Minibinder against a Balneolaceae acyl-CoA thioesterase: what each mutation does at the interface

Target, an acyl-CoA thioesterase from Balneolaceae (possibly one domain of it): MIQFPDRQPIISSTHTLRSRYGETDQMGYVYYGRYPEFFEVARTEMMRDAGLTYRKLEEDGFMLPVISMEIDYRKPVLYDEEMQIEVMLFDRPHIKLHTYYRITTSRSSKPHVNGKVTLCFVDAETRKPVEAPNALIERIRKE
Starting binder, 69 residues: MKVKIDPAGSTFKAPFDEGDPFVVEFTMKGGHLRIEPYNPAKPVSIKKISEQLESFMEELKKNKRKIFR

Folding the sequences together gives this model.
């Protein structure tokens, strides 16, 4: 069970996505393996809104690989349902970036799927963990 | 495929790339999935994770394991 911090996130961003043809199984459920990609979309948009795209990060000599993930499957998302994918950051990153996710639909006030994705800032040349870029830290502080 | 089906929890050890010595483990118990450990020196794309996870989920369904809580 994913334990969300018992406090307000310092960043919260919501991305709306509707399932497509080929994203659901024969029962009409969104394929369970699609949720990591939904988390990535939401995270990418959160970072873009903060002014630090993955492209800019890579140009500056950093990588941000995923090092762990947790998913709680509570109830399925159905074919053609609109998902609200909330991505949350509760702490300023240091070497690791801890991101949390809730997926909701109009069918329920409770999440269908919760997620936690832990990423690690890495120097692209040495492939060693490093502190989060100052540019990202500065943007989080202005929030 | 290195899938172990168990009522107490199922696991899948997936190679990420052909010839890659690093393996990522998927663990499923009671609707809770964990994916660990990754080597940050050898990152794997989310697309590849999703593909391997779907393979794991197909094995769980084939063996009548409950995926949703």
């Amino acid at each position: 069970m994913i334990q969300f911090p018992d406090r307000q996130p310092i960043i919260s961003s919501t991305h709306t996505l509707r399932s497509r043809y080929g994203e659901t199984d024969q029962m009409g459920y969104v394929y369970y393996g699609r949720y990591p990609e939904f988390f990535e979309v939401a995270r990418t948009e959160m970072m873009r809104d903060a002014g630090l795209t993955y492209r800019k990060l890579e140009e500056d000599g950093f990588m941000l690989p995923v090092i762990s993930m947790e998913i709680d499957y509570r109830k399925p998302v159905l074919y053609d349902e609109e998902m609200q994918i909330e991505v949350m950051l509760f702490d300023r990153p240091h070497i690791k970036l801890h991101t949390y996710y809730r997926i909701t639909t109009s069918r329920s006030s409770k999440p269908h799927v919760n997620g936690k994705v832990t990423l690690c800032f890495v120097d692209a040349e040495t492939r060693k963990p490093v502190e989060a870029p100052n540019a990202l830290i500065e943007r989080i502080r202005k929030e | 495929m290195k899938v172990k089906i168990d009522p107490a929890g199922s696991t899948f050890k997936a190679p990420f790339d052909e010839g890659d010595p690093f393996v990522v483990e998927f663990t499923m118990k009671g609707g809770h999935l964990r994916i660990e450990p990754y080597n940050p020196a050898k990152p794997v794309s989310i697309k590849k994770i999703s593909e391997q996870l779907e393979s794991f989920m197909e094995e769980l369904k084939k063996n009548k394991r409950k995926i949703f809580r």

The site combines a target helix (Y32 to E40), a target strand (I67 to Y73) and nearby loops, including R74 to P76. The binder lays its strand 3 along the target strand, with backbone pairing from G31, L33 and I35. Its helix 1 covers the target helix, and its C-terminal tail, I67 to R69, sits over target Y32 and Y73. Every structure and binding effect below is computed, taken from a structure prediction model's scoring of the interface; nothing is measured. Each step mutates the incumbent, meaning the best design so far.

1. Checked H32→Y/P43→E in silico; it looks like a large binder downgrade, so the starting design remains the incumbent. H32, on strand 3, packs against target M1 and E70 and hydrogen-bonds E70 and D72. P43, in a loop, rests on target M63 and P65. The model can't place the mutant confidently, so its contacts can't be read. My inference is that an acidic residue suits the greasy M63/P65 patch poorly, but H32→Y may matter just as much.

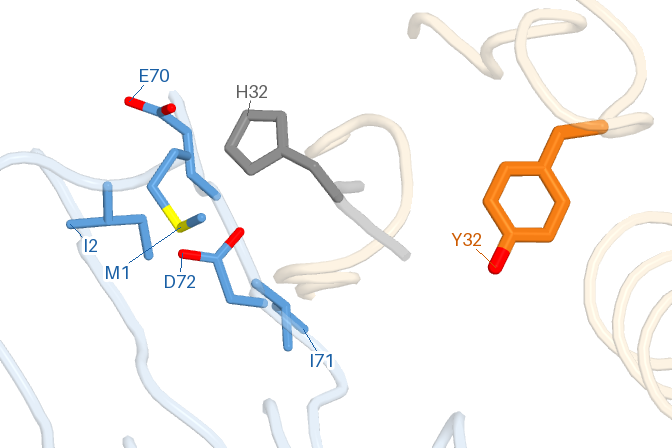
H32→Y laid onto the earlier design's pose, old side chain gray, new one orange, with target M1, I2, E70, I71 and D72 in blue. Dashes in these pictures mark polar contacts in a single prediction; the text goes by what most predictions agree on, which may be fewer bonds.

2. Introduced into the binder, H32→R/A41→G gives a predicted affinity that is compromised, and the incumbent stays. R32 forms a salt bridge with target E70, but the packing on M1 and the hydrogen bond to D72 are gone. G41 keeps the loop's backbone hydrogen bond to target R127. Matching the acid's charge probably doesn't replace everything the histidine does here.

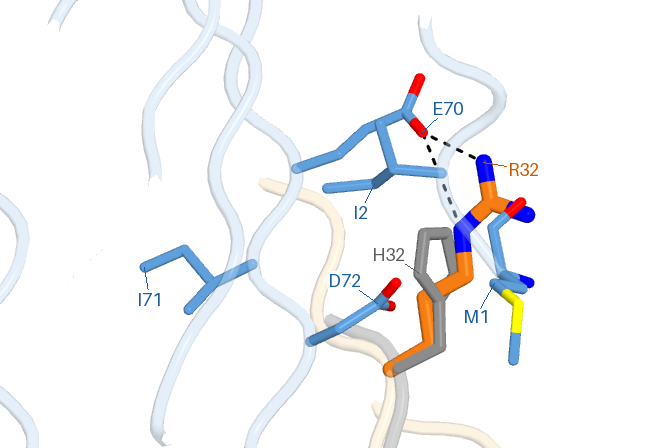
H32→R, with target M1, I2, E70, I71 and D72.

3. Shown here is the binder carrying I35→A/Y38→N/E54→K, which is predicted to underperform the incumbent by a wide margin; it is dropped. On strand 3, A35 keeps its backbone pairing with target M69 but loses the side-chain packing, and N38 loses a marginal contact with I67. On helix 1, K54 trades E54's hydrogen bond to the backbone of target G33 for a salt bridge with target E23. The likely cost is lost hydrophobic surface at 35, lost acid chemistry at 54, or both.

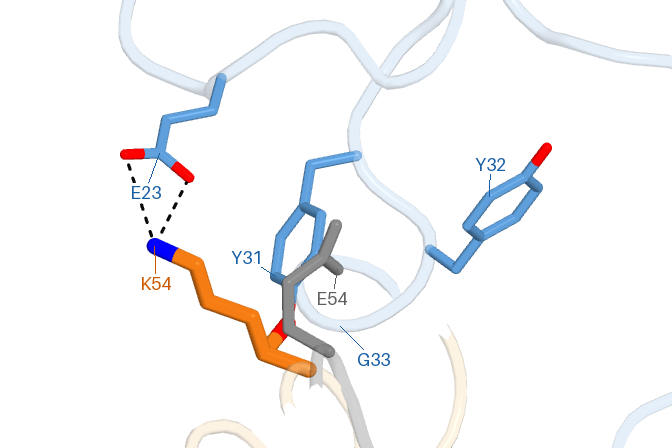
E54→K, with target E23, Y31, Y32 and G33.

4. R34→Q/K61→V vs. the incumbent: far weaker, by prediction, so nothing carries over. R34 only grazes target M69 and E70 from strand 3. K61, near the end of helix 1, salt-bridges target D25 and packs on Y32. The mutant has no trustworthy pose. Valine can't offer the charge that D25 was meeting, which may be part of the problem.

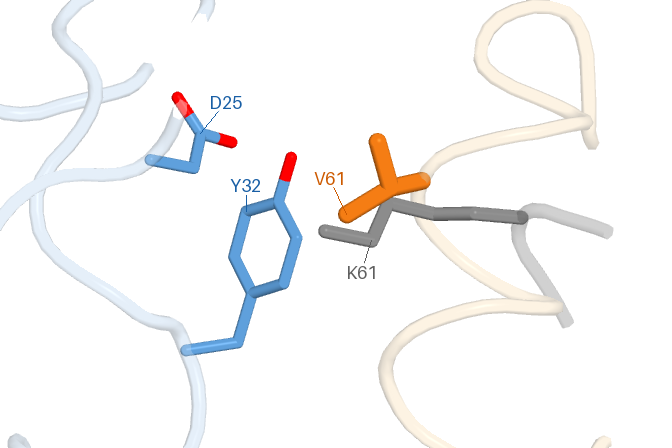
K61→V laid onto the earlier design's pose, with target D25 and Y32.

5. When G31→Y/I46→K/F68→Y is introduced into the incumbent, predicted binding to the target declines steeply, and the incumbent stands. G31 pairs backbone to backbone with target Y73, I46 packs on P36, E37 and E40 of the target helix, and F68 in the tail covers Y32, Y73, R74, K75 and P76. Again the pose is too uncertain to interpret. Bulk at the glycine is one suspect, but the three mutations can't be separated.

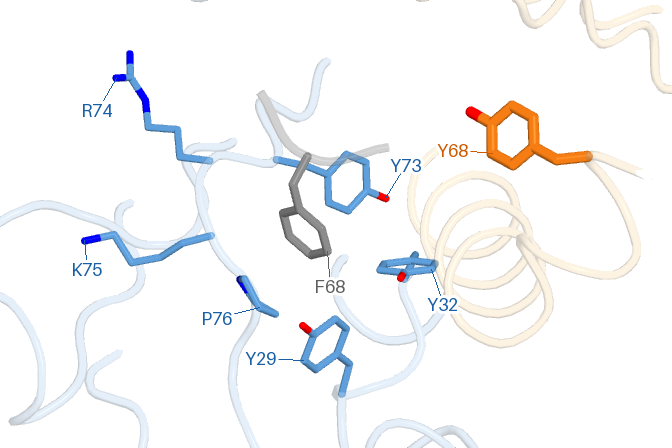
F68→Y laid onto the earlier design's pose, with target Y29, Y32, Y73, R74, K75 and P76.

6. Checked G31→S/M57→R/F68→A in silico; it looks like a severe binder downgrade, and it is discarded. S31 keeps the pairing with target Y73 and even packs on it. R57, on helix 1, gains a salt bridge with target D25 and stays on Y32, but leaves Y73. A68 touches nothing steadily, and neighboring helix contacts from L53, E54 and K61 thin out. Alanine is probably too small to cover what the phenylalanine covered.

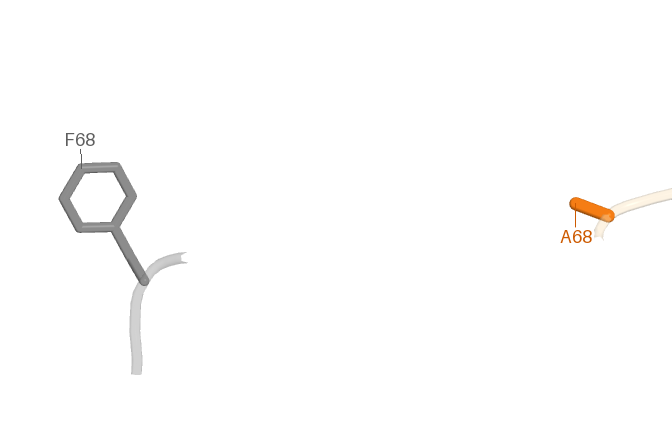
F68→A, with the old binder laid onto the new pose; no target residue is close enough to be drawn.

7. Introduced into the binder, R34→L/Y38→W/A41→G gives a predicted affinity that is conserved, about level with the incumbent, which is kept. L34 still just grazes target M69 and E70, W38 loses a marginal touch on I67, and G41 keeps its backbone hydrogen bond to R127. These positions carried little side-chain contact to begin with. The result also makes A41→G a less likely culprit in step 2.

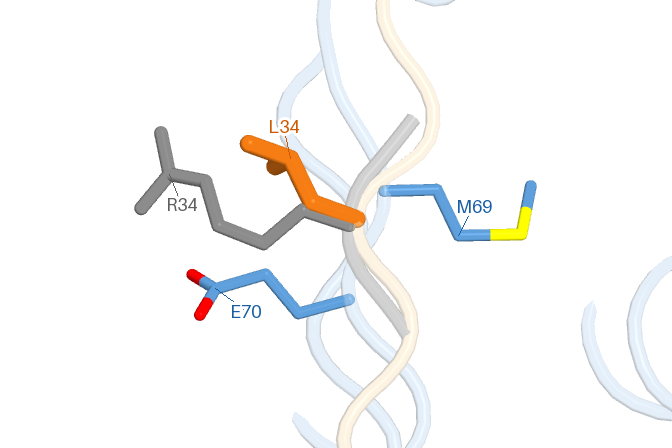
R34→L, with target M69 and E70.

8. Shown here is the binder carrying E36→D/P37→L/L53→I, which is predicted to outperform the incumbent and becomes the new one. On strand 3, L37 now packs on target V66 and I67 and pairs with the I67 backbone, where P37 barely made contact. On helix 1, I53 keeps target G33 and P36 and adds Y32. D36 stays peripheral. Proline lacks the backbone NH that strand pairing uses, so P37→L plausibly helps, though the set isn't split.

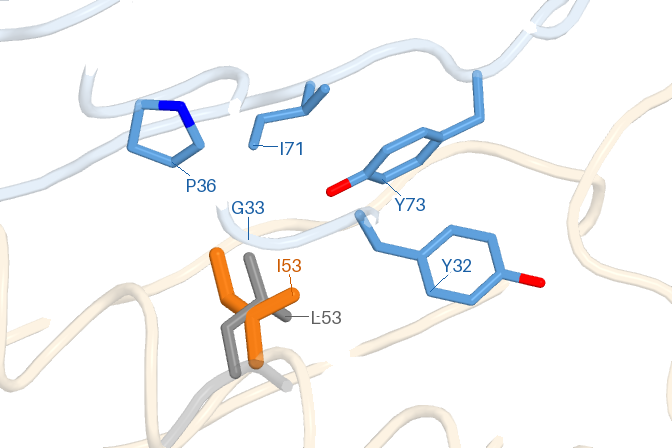
L53→I, with target Y32, G33, P36, I71 and Y73.

9. I35→L/A41→E/K61→D vs. the incumbent: weaker, by prediction, so step 8's design stays. L35 keeps both the pairing and the packing on target M69, and E41 keeps the backbone hydrogen bond to R127. D61, however, loses K61's packing on target Y32, and R69's backbone pairing with Y73 also goes. An acid at 61 is shorter than lysine and wrongly charged for nearby D25, so it is a reasonable suspect.

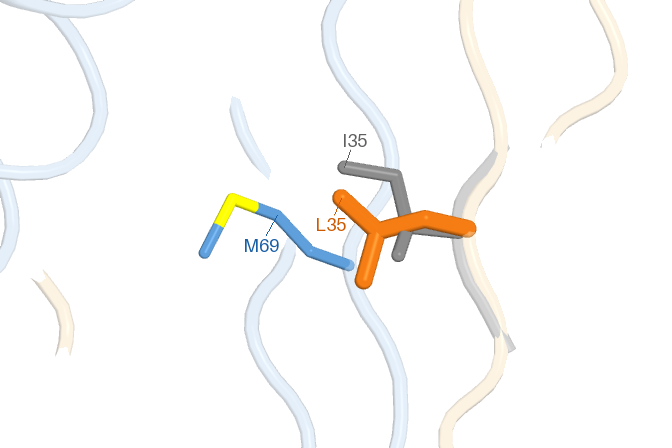
I35→L, with target M69.

10. When G9→N/R69→S is introduced into the incumbent, predicted binding to the target declines, and the mutations aren't kept. Position 9 is in a loop with no steady target contact before or after. R69, in the tail, pairs backbone to backbone with target Y73; S69 loses that and only brushes R74. The lost pairing is the likelier cause, although G9→N isn't tested alone.

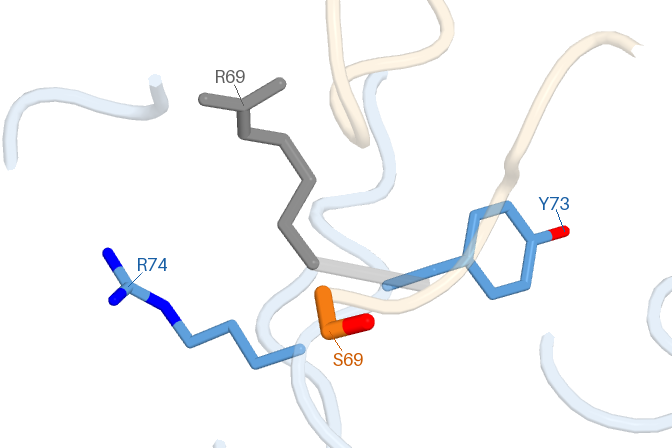
R69→S, with target Y73 and R74.

11. Checked R34→K/Q52→K in silico; it looks like a binder upgrade, and this design is the new incumbent. R34 packs on target E70 and salt-bridges it; K34 keeps the packing, but no salt bridge is seen. Position 52, on helix 1, has no steady target contact either way. I49 nearby picks up packing on target V66. The listed contacts don't really explain the gain.

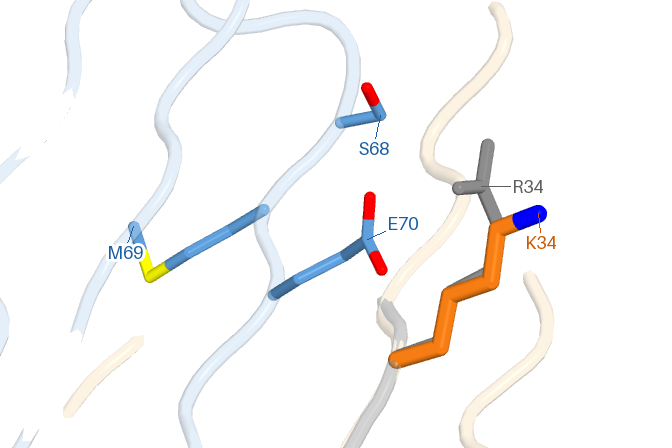
R34→K, with target S68, M69 and E70.

12. Introduced into the binder, K13→I/K61→E/F68→Y gives a predicted affinity that is compromised, so step 11's design remains. Position 13 doesn't steadily touch the target. Y68 covers the same five target residues as F68. E61 still packs on target Y32 and hydrogen-bonds it, but it puts a negative charge where lysine sat near D25. That reversal is a plausible cause, not an isolated one.

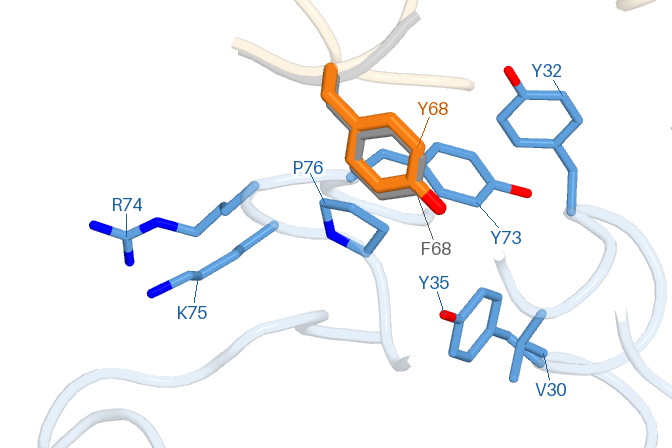
F68→Y, with target V30, Y32, Y35, Y73, R74, K75 and P76.

13. Shown here is the binder carrying G31→V/F68→K/R69→Y, which is predicted to underperform the incumbent badly; it goes no further. V31 keeps the backbone pairing with target Y73 and packs on it. K68 and Y69 both lose steady contact, so the tail no longer holds on. Lysine is a poor match for a spot beside target R74 and K75, which probably repel it.

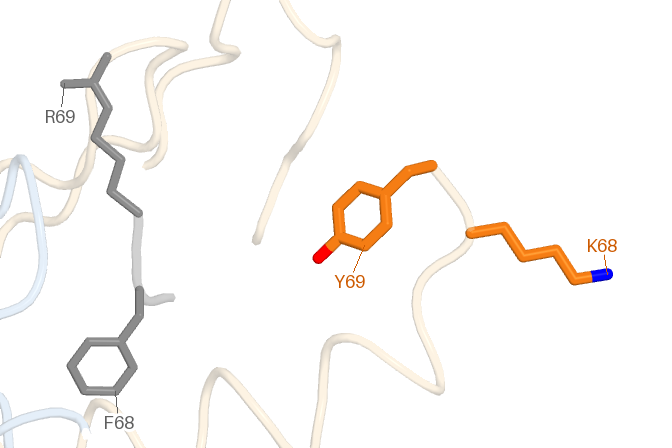
F68→K and R69→Y, with the old binder laid onto the new pose; no target residue is close enough to be drawn.

14. S50→L/I53→F/K61→L vs. the incumbent: far weaker, by prediction, and the incumbent holds. All three sit on helix 1. L50 packs on target P36 and E37 but loses S50's hydrogen bond to the G33 backbone. F53 keeps Y32 and G33 but loses P36. L61 still packs on Y32, without lysine's charge. Leucine can't hydrogen-bond through its side chain, so S50→L is one likely contributor among three.

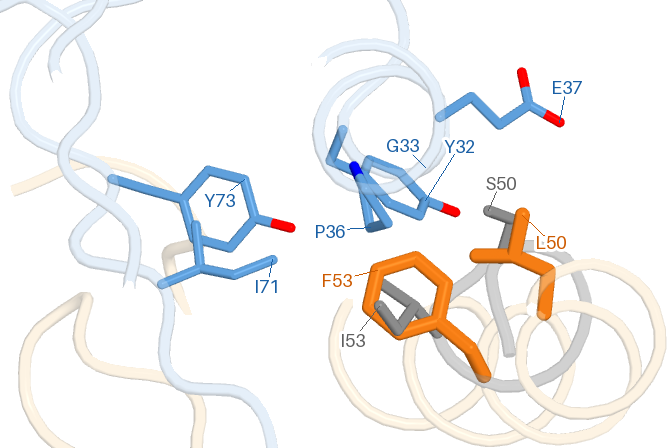
I53→F and S50→L, with target Y32, G33, P36, E37, I71 and Y73.

15. When Y38→Q/E54→D/F68→M is introduced into the incumbent, predicted binding to the target declines sharply, and the set is rejected. D54 keeps the hydrogen bond to the G33 backbone but loses the one to Y32 and its packing. Q38 drops a marginal contact. M68 has no steady contact at all, and binder I67 leaves target Y32. Methionine is greasy but not aromatic, which may be why it fails to hold this spot.

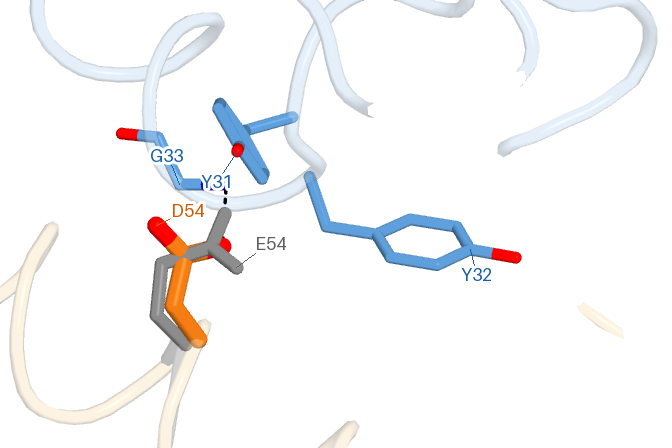
E54→D, with target Y31, Y32 and G33.

16. Checked H32→W/S50→T in silico; it looks like a binder downgrade, and the incumbent is unchanged. W32 keeps its packing on target M1 and E70 and the hydrogen bond to E70, but loses D72. T50 keeps the hydrogen bond to the G33 backbone but not the packing on E37. Tryptophan's larger ring may fit less well between these groups, though T50 could share the blame.

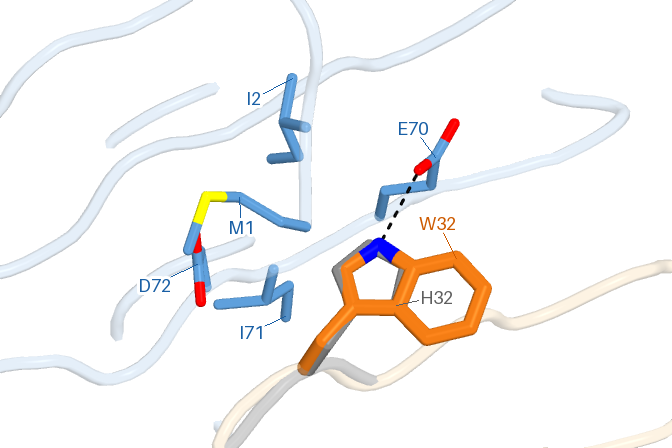
H32→W, with target M1, I2, E70, I71 and D72.

17. Introduced into the binder, F22→I/E54→D/F68→Y gives a predicted affinity that is improved, so this design becomes the incumbent. Position 22, in a loop, doesn't steadily touch the target. D54 keeps its hydrogen bonds to the backbones of target Y32 and G33 and its packing on Y31. Y68 keeps all of F68's contacts. The contacts don't show where the gain comes from, but they do show that a shorter acid and a tyrosine can fill these places.

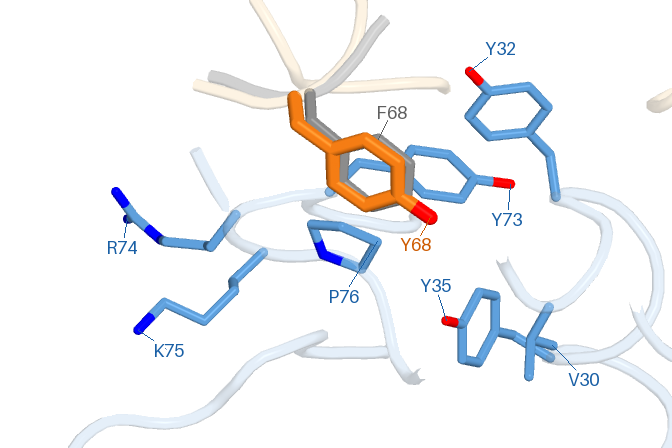
F68→Y, with target V30, Y32, Y35, Y73, R74, K75 and P76.

That last design is the best overall, predicted to be far better than the start.

Final binder: MKVKIDPAGSTFKAPFDEGDPIVVEFTMKGGHLKIDLYNPAKPVSIKKISEKIDSFMEELKKNKRKIYR

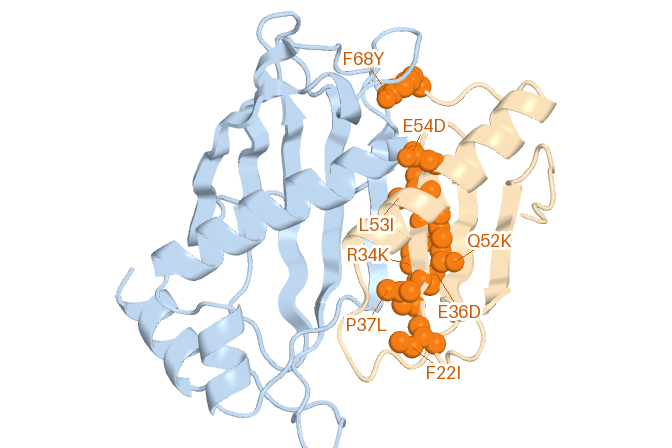
The whole final complex, target pale blue and binder pale orange, with side chains that differ from the start as orange spheres.

So what does this target want? The predictions favor a strand that pairs with target I67 to Y73. Keep G31, since Y, S and V there all sit in sets that fall far behind, even when the pairing survives. Keep H32, which meets M1, E70 and D72 together; Y, R and W all come in losing sets. I35 is the safest choice over M69, and L37 is favored over proline. Position 34 is more forgiving, with lysine in the best design.

On the helix, the predictions favor a small hydrogen-bonding serine at 50, isoleucine at 53, and an acid at 54 to reach the backbone of Y32 and G33. Keep lysine at 61: V, D, E and L all appear in losing sets, though never alone.

In the tail, position 68 wants an aromatic ring over Y32, Y73 and the R74 to P76 stretch. A, K and M all lose that contact, while Y keeps it wherever the pose can be read. R69 is worth keeping for its backbone pairing with Y73. Avoid acids near D25, extra positive charge beside R74 and K75, and small or flexible side chains at 68. Most of these mutations were tested in groups, so treat each rule as a strong hint, not a proof.